# Mutations at the interface of a nanobody designed against a HigA family antidote protein

The target was a HigA family addiction module antidote protein from Pseudomonadota, possibly a single domain of the full protein. The binder was a nanobody (VHH) of 118 residues, numbered sequentially rather than by an antibody scheme.

Target sequence: MHMHNPAHPGEILKDWLDDLDQTIAGFADRIDVSRTTMSKIINGHSRVTADVDLRLAAALGTTEGYWLRIQTQRDLWEAKQQARPNIQRLALAA

Starting design: QVQLVESGGGLVQAGGSLRLSCAASGSTSSIMTMGWYRQAPGKERELVAAISRKGRPTYYADSVKGRFTISRDNAKNTVYLQMNSLKPEDTAVYYCAARPFTSLDLYWGQGTQVTVSS

Backbone model:
């Protein structure tokens, strides 16, 4: 299924933290990530790394890779909004 | 397992109103966010409105701001979309969706048709 403008992981994370009554700073401290890094992730200025995904999984109970998948879906959608070159498929042997 | 059942769709004249309902059942304790998506023929599915577990609206598409209101009745595990001042451009299948923290995929309802005639 193709989604229009899928959410950035930072947007979803911010919504969850608000619902859990967590400040960005307080949550950053909880998962031992700098407050600057956490703020950049939430505002879409930094990517979620595998290390951060695992820290989020520990704190929130998400499946490992949860945030990385959201990020990948957004990245692919953004790339598809631009002109794409015509790339010939390789002939793959069975 | 979470099941989502939408209701409330139908045919309405432009300027009219409809209220969509989405009843959730099953393992609903894993759900963090619920929302409404819509898909018109030949278009990608787009998010229309979303609501947090505590009942705080967290998103409205620009095209529906001021006309649509998402709300939640936690006692009934039901999410609503009040659609006012409907326009022909709002014609679509509307899908209820739930975002769990325990699964990489969203849960989806089967959809309900909304048709706005001029």
């Amino acid at each position: 299924m193709h989604m229009h403008n899928p959410a950035h992981p930072g947007e979803i994370l911010k919504d969850w933290l608000d619902d859990l009554d967590q400040t960005i700073a307080g949550f950053a401290d909880r998962i031992d990530v700098s407050r600057t890094t956490m703020s950049k992730i939430i505002n879409g200025h930094s990517r979620v790394t595998a290390d951060v995904d695992l820290r989020l999984a520990a704190a929130l109970g998400t499946t490992e890779g949860y945030w990385l998948r959201i990020q990948t879906q957004r990245d692919l959608w953004e790339a598809k909004q631009q002109a794409r070159p015509n790339i010939q498929r390789l002939a793959l042997a069975a | 397992q979470v099941q989502l059942v939408e209701s409330g769709g139908g045919l309405v004249q432009a300027g009219g109103s409809l209220r969509l309902s989405c009843a959730a059942s099953g393992s609903t304790s894993s759900i963090m966010t619920m929302g409404w998506y819509r898909q018109a023929p030949g278009k990608e599915r787009e998010l229309v409105a979303a609501i947090s577990r505590k009942g705080r609206p967290t998103y409205y598409a620009d095209s529906v701001k001021g006309r649509f209101t998402i709300s939640r009745d936690n006692a009934k595990n039901t999410v609503y979309l009040q659609m006012n001042s409907l326009k022909p451009e709002d014609t679509a299948v509307y899908y209820c969706a739930a975002r769990p923290f325990t699964s990489l995929d969203l849960y989806w309802g089967q959809g309900t048709q909304v048709t706005v005639s001029s």

The site comprised the target's N-terminal tail, an acidic helical stretch around W16, and the loop and helix running from G61 to R69. In the starting design, the nanobody's framework lay against the tail, CDR1 touched W16, and CDR2 faced target D15, D19 and D21. CDR3 reached from target I12 and W16 across to R69. All structures and binding outcomes described here were computed, and none was measured.

Each mutant was made from, and compared with, the best design up to that point, called the working design.

## 1. M to I at position 32

M32 in CDR1 rested against target W16. Replacing it with isoleucine was predicted to be harmful, and methionine was retained. The mutant could not be placed reliably on the target, leaving its contacts unknown. A flexible, unbranched side chain may fit against the indole ring more easily than a shorter, branched one.

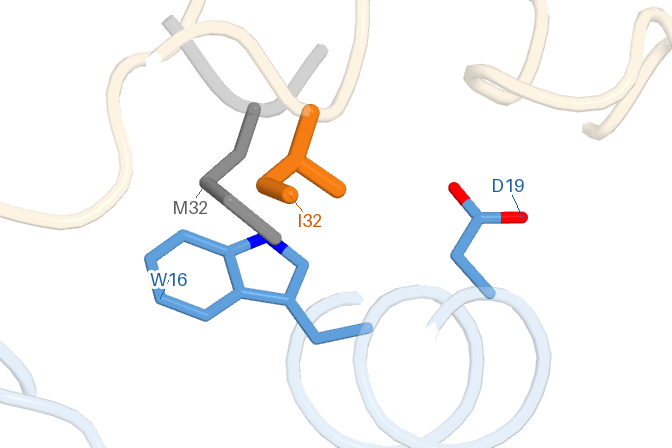
M to I at position 32, with the old side chain in gray, the new one in orange, and target W16 and D19 in blue. These views use one predicted model apiece and draw its polar contacts as dashes; the text goes by what most predictions agree on, which may be fewer bonds.

## 2. T to D at position 102

T102 in CDR3, whose backbone hydrogen-bonded to target T63, was changed to aspartate. Computed binding went up sharply, and this mutant became the working design. D102 kept the same backbone bond, while binder R56 in CDR2 gained a hydrogen bond to the backbone of target D15 and a salt bridge with D19. The benefit may have been indirect, since the contacts at position 102 did not explain it.

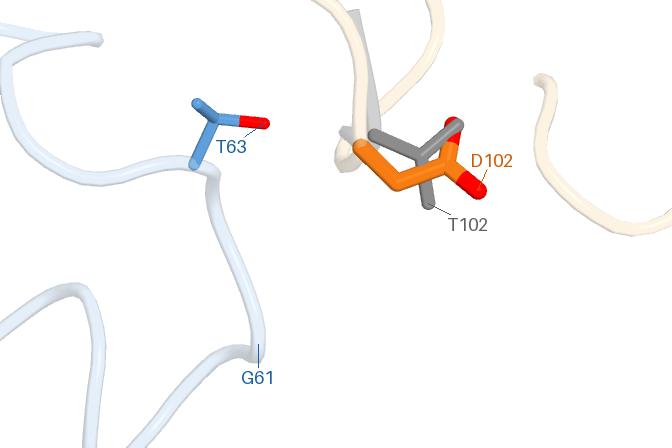
T to D at position 102, beside target G61 and T63.

## 3. S to V at position 103

Valine replaced S103, a CDR3 residue that only grazed target T63 and Y66. Predicted binding was essentially unchanged, and the working design kept serine. Valine made the same marginal contact, which suggested that it lay too far out to bury much of its hydrophobic surface.

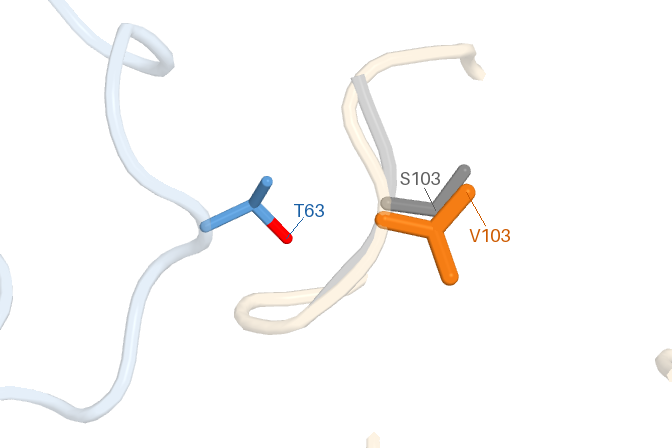
S to V at position 103, near target T63.

## 4. T to A at position 58

T58 in CDR2 lay against target D15 and was shortened to alanine. Predicted binding was greatly reduced, so the mutation was dropped. Alanine scarcely reached D15. New hydrogen bonds, from binder T33 to target D15 and from the backbone of binder L104 to target R69, did not compensate. Threonine's bulk and hydroxyl probably both suited the neighboring carboxylate.

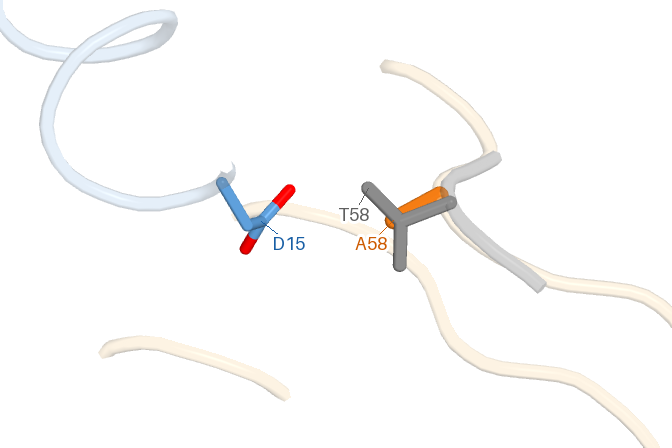
T to A at position 58, with target D15.

## 5. R to N at position 56

In the working design, R56 of CDR2 formed a salt bridge with target D19 and a hydrogen bond to the backbone of D15. With asparagine there, computed binding went down, and arginine stayed. N56 had no consistent contact with the target, presumably because it lacked the length and positive charge to engage the acidic helix.

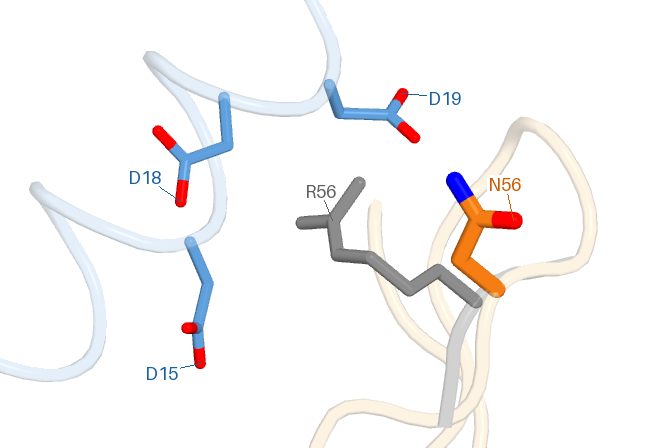
R to N at position 56, with target D15, D18 and D19.

## 6. T to I at position 33

T33 in CDR1, which only brushed target W16, was mutated to isoleucine. The change was predicted to be very harmful and was discarded. I33 settled against W16, and binder F101 gained a main-chain hydrogen bond with target T63, but binder R99 lost its contact with W16. The larger side chain may have displaced a more valuable partner from the ring.

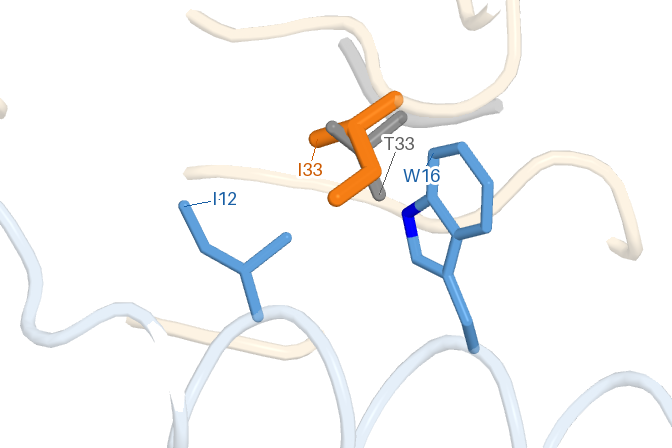
T to I at position 33, with target I12 and W16.

## 7. F to H at position 101

F101 in CDR3 sat against target W16 and G61. When it was exchanged for histidine, computed binding went down steeply, and phenylalanine was kept. No dependable binding arrangement emerged for the mutant. Histidine is aromatic too, but smaller and more polar, so the position probably depended on a hydrophobic ring.

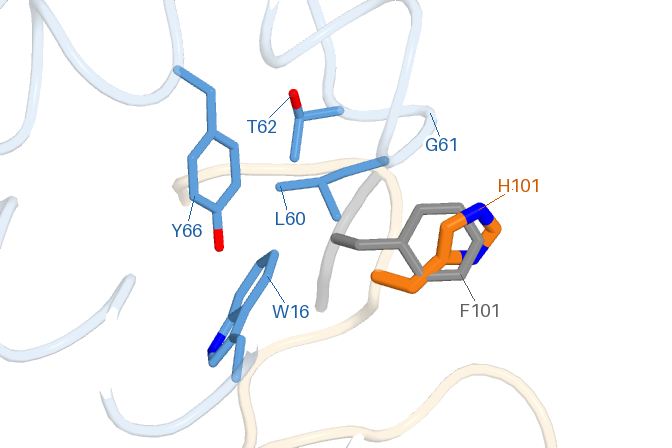
F to H at position 101, overlaid on the earlier design's pose, with target W16, L60, G61, T62 and Y66.

## 8. D to N at position 102

D102, bonded through its backbone to target T63, was changed to its neutral counterpart, asparagine. Predicted binding was reduced, and aspartate remained. N102 touched target T62 and hydrogen-bonded to both the backbone and side chain of T63, and binder F101 also reached T62. However, binder R56 lost its salt bridge with target D19. That bridge had also been absent with threonine, so the negative charge may have favored a better overall seating.

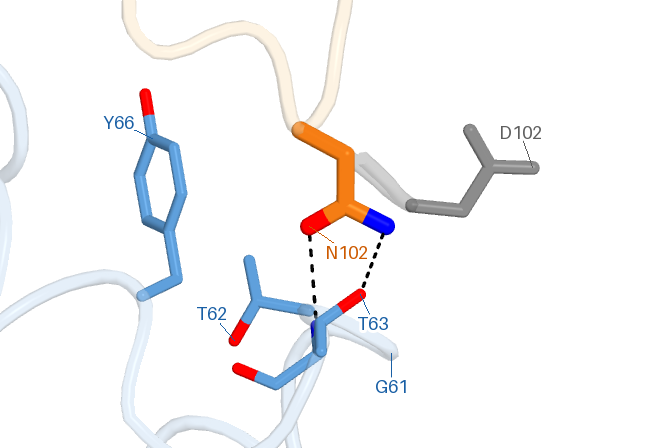
D to N at position 102, with target G61, T62, T63 and Y66.

## 9. S to T at position 52

S52 in CDR2 hydrogen-bonded to target D19. A threonine in its place was predicted to be harmless but brought no clear gain, and it was not adopted. T52 preserved the bond and added some packing against D19. The shared hydroxyl probably made the two residues nearly interchangeable.

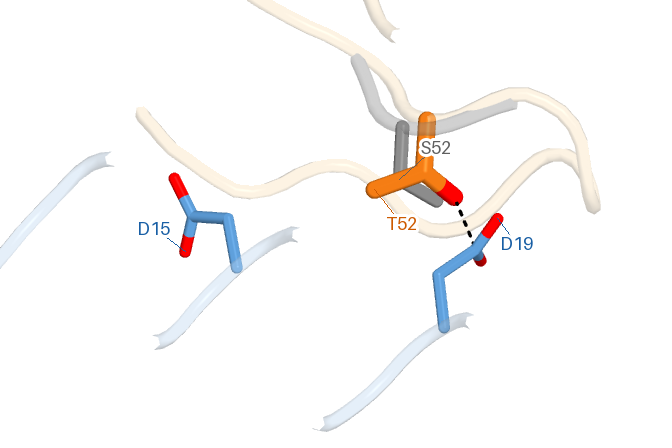
S to T at position 52, with target D15 and D19.

## 10. L to R at position 104

Arginine replaced L104, which nestled among target T63, Y66 and R69 from CDR3. Predicted binding was severely reduced, and the working design kept leucine. The mutant's position on the target was uncertain. A likely explanation was that arginine gave up compact hydrophobic packing while bringing a positive charge close to target R69.

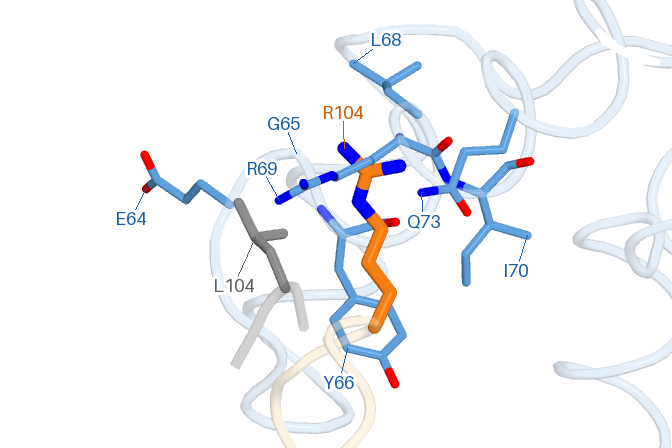
L to R at position 104, overlaid on the earlier design's pose, with target residues including G65, Y66, R69 and I70.

## 11. S to G at position 52

S52, the hydrogen-bond partner of target D19, was changed to glycine. Computed binding went down by a wide margin, and the mutant was set aside. G52 hardly met D19. Binder K54 lost its hydrogen bond to the D19 backbone, and binder R56 lost its links to target D15 and D19. New hydrogen bonds at binder T33, F101 and L104 did not offset this. Removing the side chain may have left a gap and loosened CDR2.

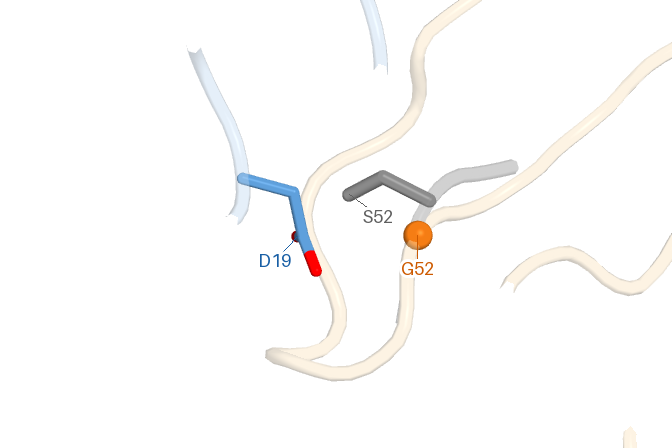
S to G at position 52, with target D19.

## 12. S to I at position 52

The same serine, bonded to target D19, was next changed to isoleucine. The mutation was predicted to be helpful and joined D102 in the working design.

I52 lay across target D15, D18 and D19. Binder R53 gained packing and a salt bridge with D19, and binder T33 hydrogen-bonded to target W16. Binder K54 and R56 lost the same bonds as in the glycine mutant. The hydroxyl thus appeared dispensable when a larger side chain filled the space and R53 took over the pairing with D19.

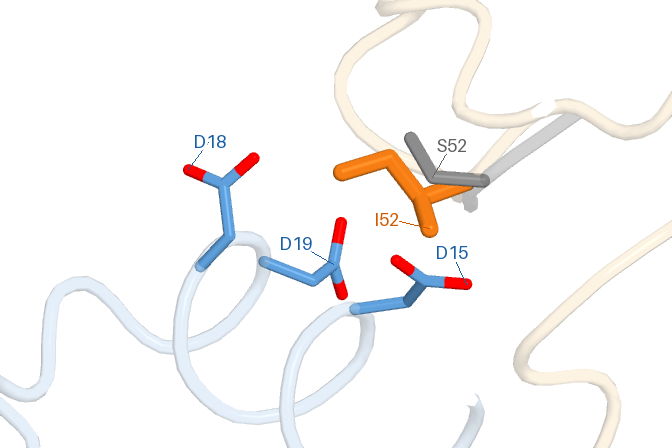
S to I at position 52, with target D15, D18 and D19.

## 13. S to R at position 103

S103, still at the fringe of target T63 and Y66, was mutated to arginine. Computed binding stayed about level, and serine was retained. Despite its length and charge, R103 engaged these residues no more closely, probably because it could extend into solvent.

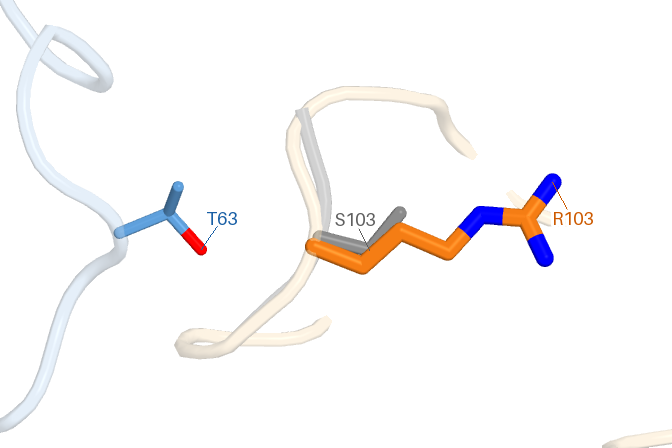
S to R at position 103, near target T63.

## 14. R to A at position 99

R99 in CDR3 leaned on target I12 and W16. Truncating it to alanine was predicted to be highly harmful, so arginine stayed. The modelled complex was too uncertain for contacts to be assigned. Arginine's long aliphatic stem and flat guanidinium group can cover nonpolar and aromatic surfaces, and a methyl group probably could not replace that coverage.

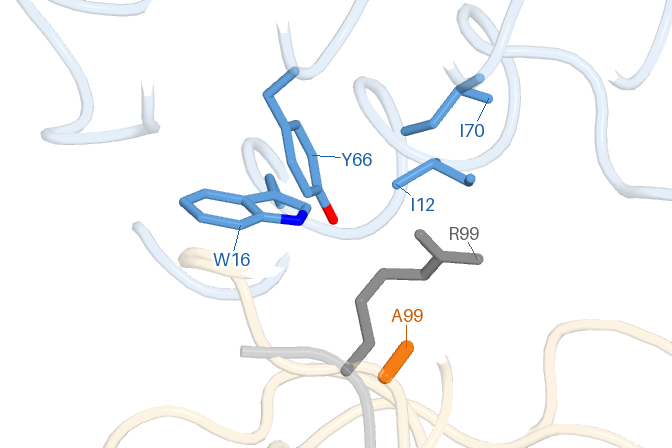
R to A at position 99, with target I12, W16, Y66 and I70.

## 15. K to R at position 54

K54 in CDR2 formed salt bridges with target D18 and D21, hydrogen-bonded to the D18 backbone, and met D19 through packing and its own backbone. On substitution with arginine, predicted binding was reduced, and lysine was kept. R54 preserved these contacts apart from the salt bridge with D18. Lysine's compact ammonium group may have fitted between the carboxylates better than the broad guanidinium.

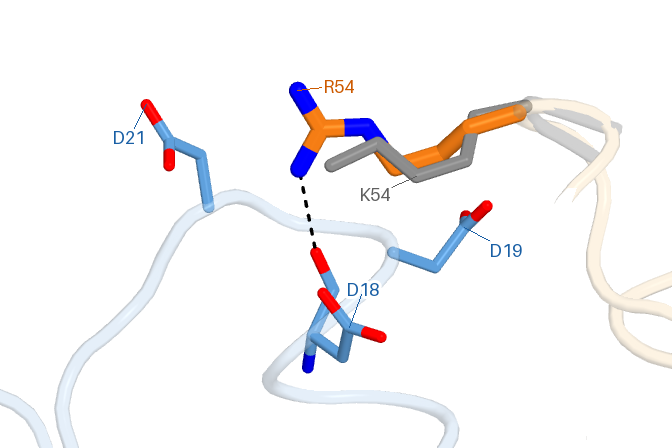
K to R at position 54, with target D18, D19 and D21.

## 16. P to L at position 100

Leucine replaced P100 in CDR3, whose backbone hydrogen-bonded to target Y66. Computed binding went down, and the mutation was not carried forward. L100 made no lasting contact, and the nanobody shifted on the target. Binder T33, Y37 and L47 made new contacts with target M3, while binder E44 left target H2 and M3, and T33 lost its bond to target W16. Proline's rigid ring had probably helped to hold CDR3 in shape.

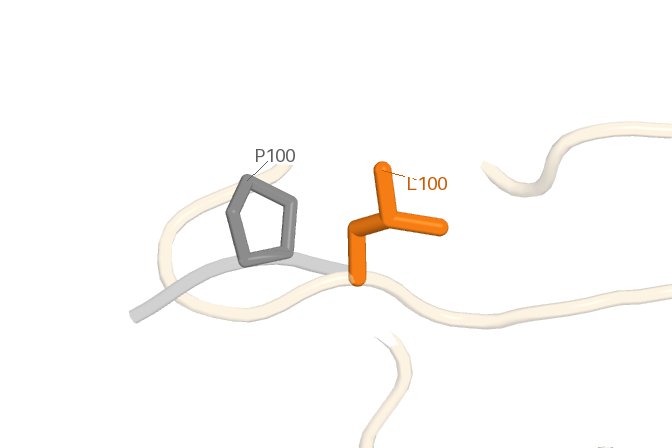
P to L at position 100, with no target residue near enough to be drawn.

## 17. S to K at position 103

S103, in glancing contact with target T63 and Y66, was changed to lysine. The mutation was predicted to be harmless, with no real advantage, and the working design stood. K103 was just as peripheral. Together with the valine and arginine mutants, this suggested that the side chain here contributed little.

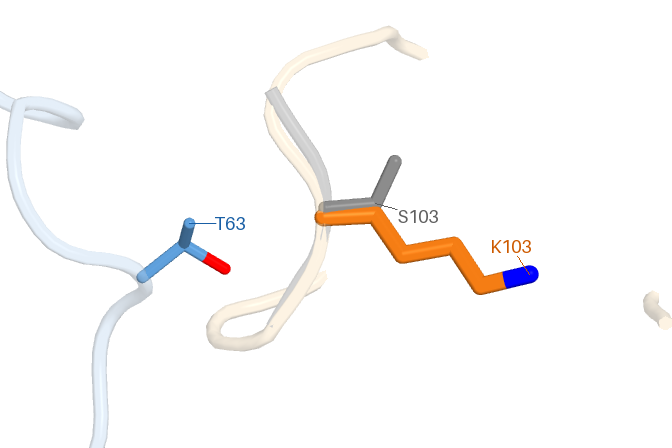
S to K at position 103, near target T63.

## 18. R to G at position 53

R53 in CDR2 held target D19 through a salt bridge, packing and a hydrogen bond from its own backbone. With glycine substituted, predicted binding was strongly reduced, and arginine was retained. G53 made only faint contact with D19. Binder I52 moved from target D18 toward W16, binder K54 lost its bond to the D18 backbone, and binder T33 lost its bond to W16. Binder R56 regained its bond to the backbone of target D15. Lost charge pairing and a more flexible loop probably both contributed.

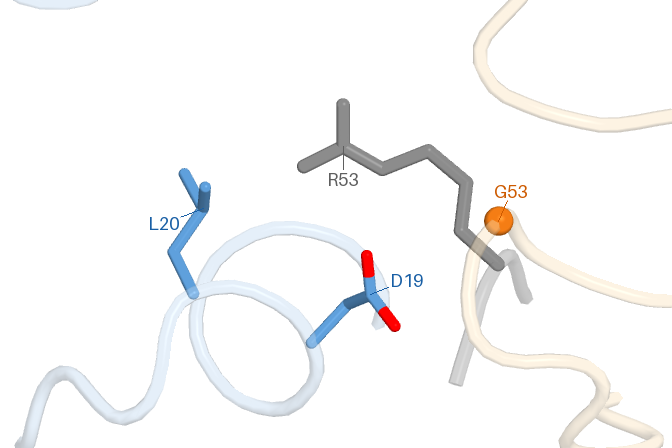
R to G at position 53, with target D19 and L20.

## 19. F to D at position 101

F101, lying against target W16 and G61, was mutated to aspartate. Computed binding went down sharply, and phenylalanine remained. The mutant had no well-defined placement on the target. As with histidine, a smaller, polar side chain probably failed to cover the surface beside W16, and burying a charge there would carry a further cost.

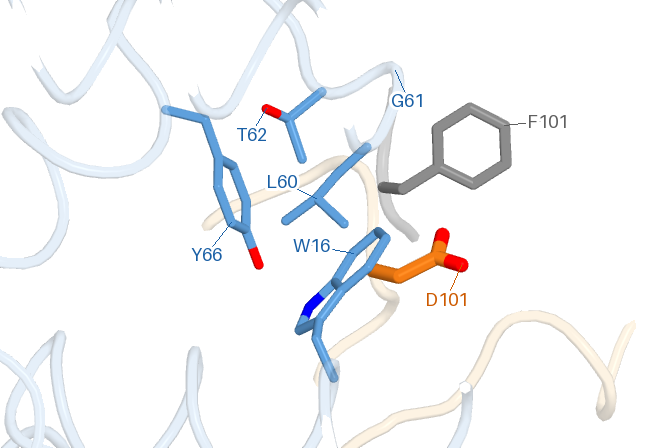
F to D at position 101, with target W16, L60, G61, T62 and Y66.

## The final design

The best design was mutant 12, which carried T to D at position 102 and S to I at position 52. Its predicted binding was greatly improved over the starting design, and its interface was modelled with confidence.

Final design: QVQLVESGGGLVQAGGSLRLSCAASGSTSSIMTMGWYRQAPGKERELVAAIIRKGRPTYYADSVKGRFTISRDNAKNTVYLQMNSLKPEDTAVYYCAARPFDSLDLYWGQGTQVTVSS

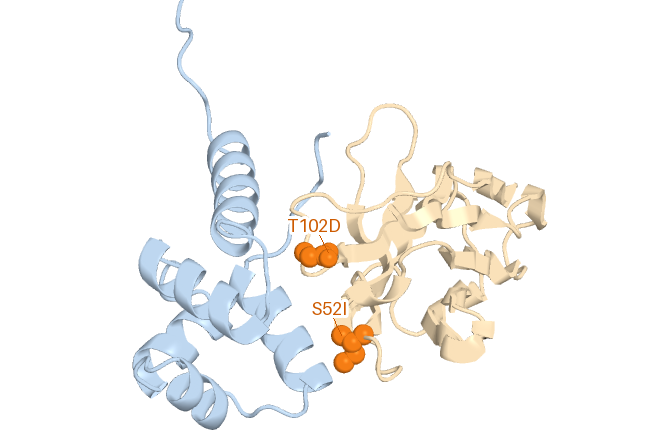
The whole final complex, with the target in pale blue, the binder in pale orange, and the changed side chains, I52 and D102, as orange spheres.

## What the predictions favored

Against the target's acidic stretch from D15 to D21, the predictions favored a positively charged CDR2. In the final design, binder R53 paired with target D19, K54 with D18 and D21, and R56 with D18. Shape also mattered: lysine was preferred to arginine at position 54, threonine to alanine at 58, and isoleucine to all the smaller residues examined at 52.

Around target W16 and Y66, they favored side chains with ample packing surface, namely binder M32, R99, F101 and L104, supported by a rigid P100 and a small T33. Aspartate was the preferred residue at position 102, for reasons its own contacts did not reveal, whereas position 103 tolerated every substitution made. The salt bridge from binder D105 to target R69 persisted, as did the contacts of framework residues Y37, E44, R45, E46 and W108 with the target's tail, but no mutation tested their importance.

The predictions argued against polar or charged replacements at binder positions 101 and 104, glycine at 52 or 53, shortened side chains at 56, 58 or 99, isoleucine at 32 or 33, and leucine at 100. Added contacts alone were a poor guide, as I33 and N102 showed. The favored binder combined basic side chains that reached the target's aspartates with undisturbed hydrophobic packing around its W16 and Y66.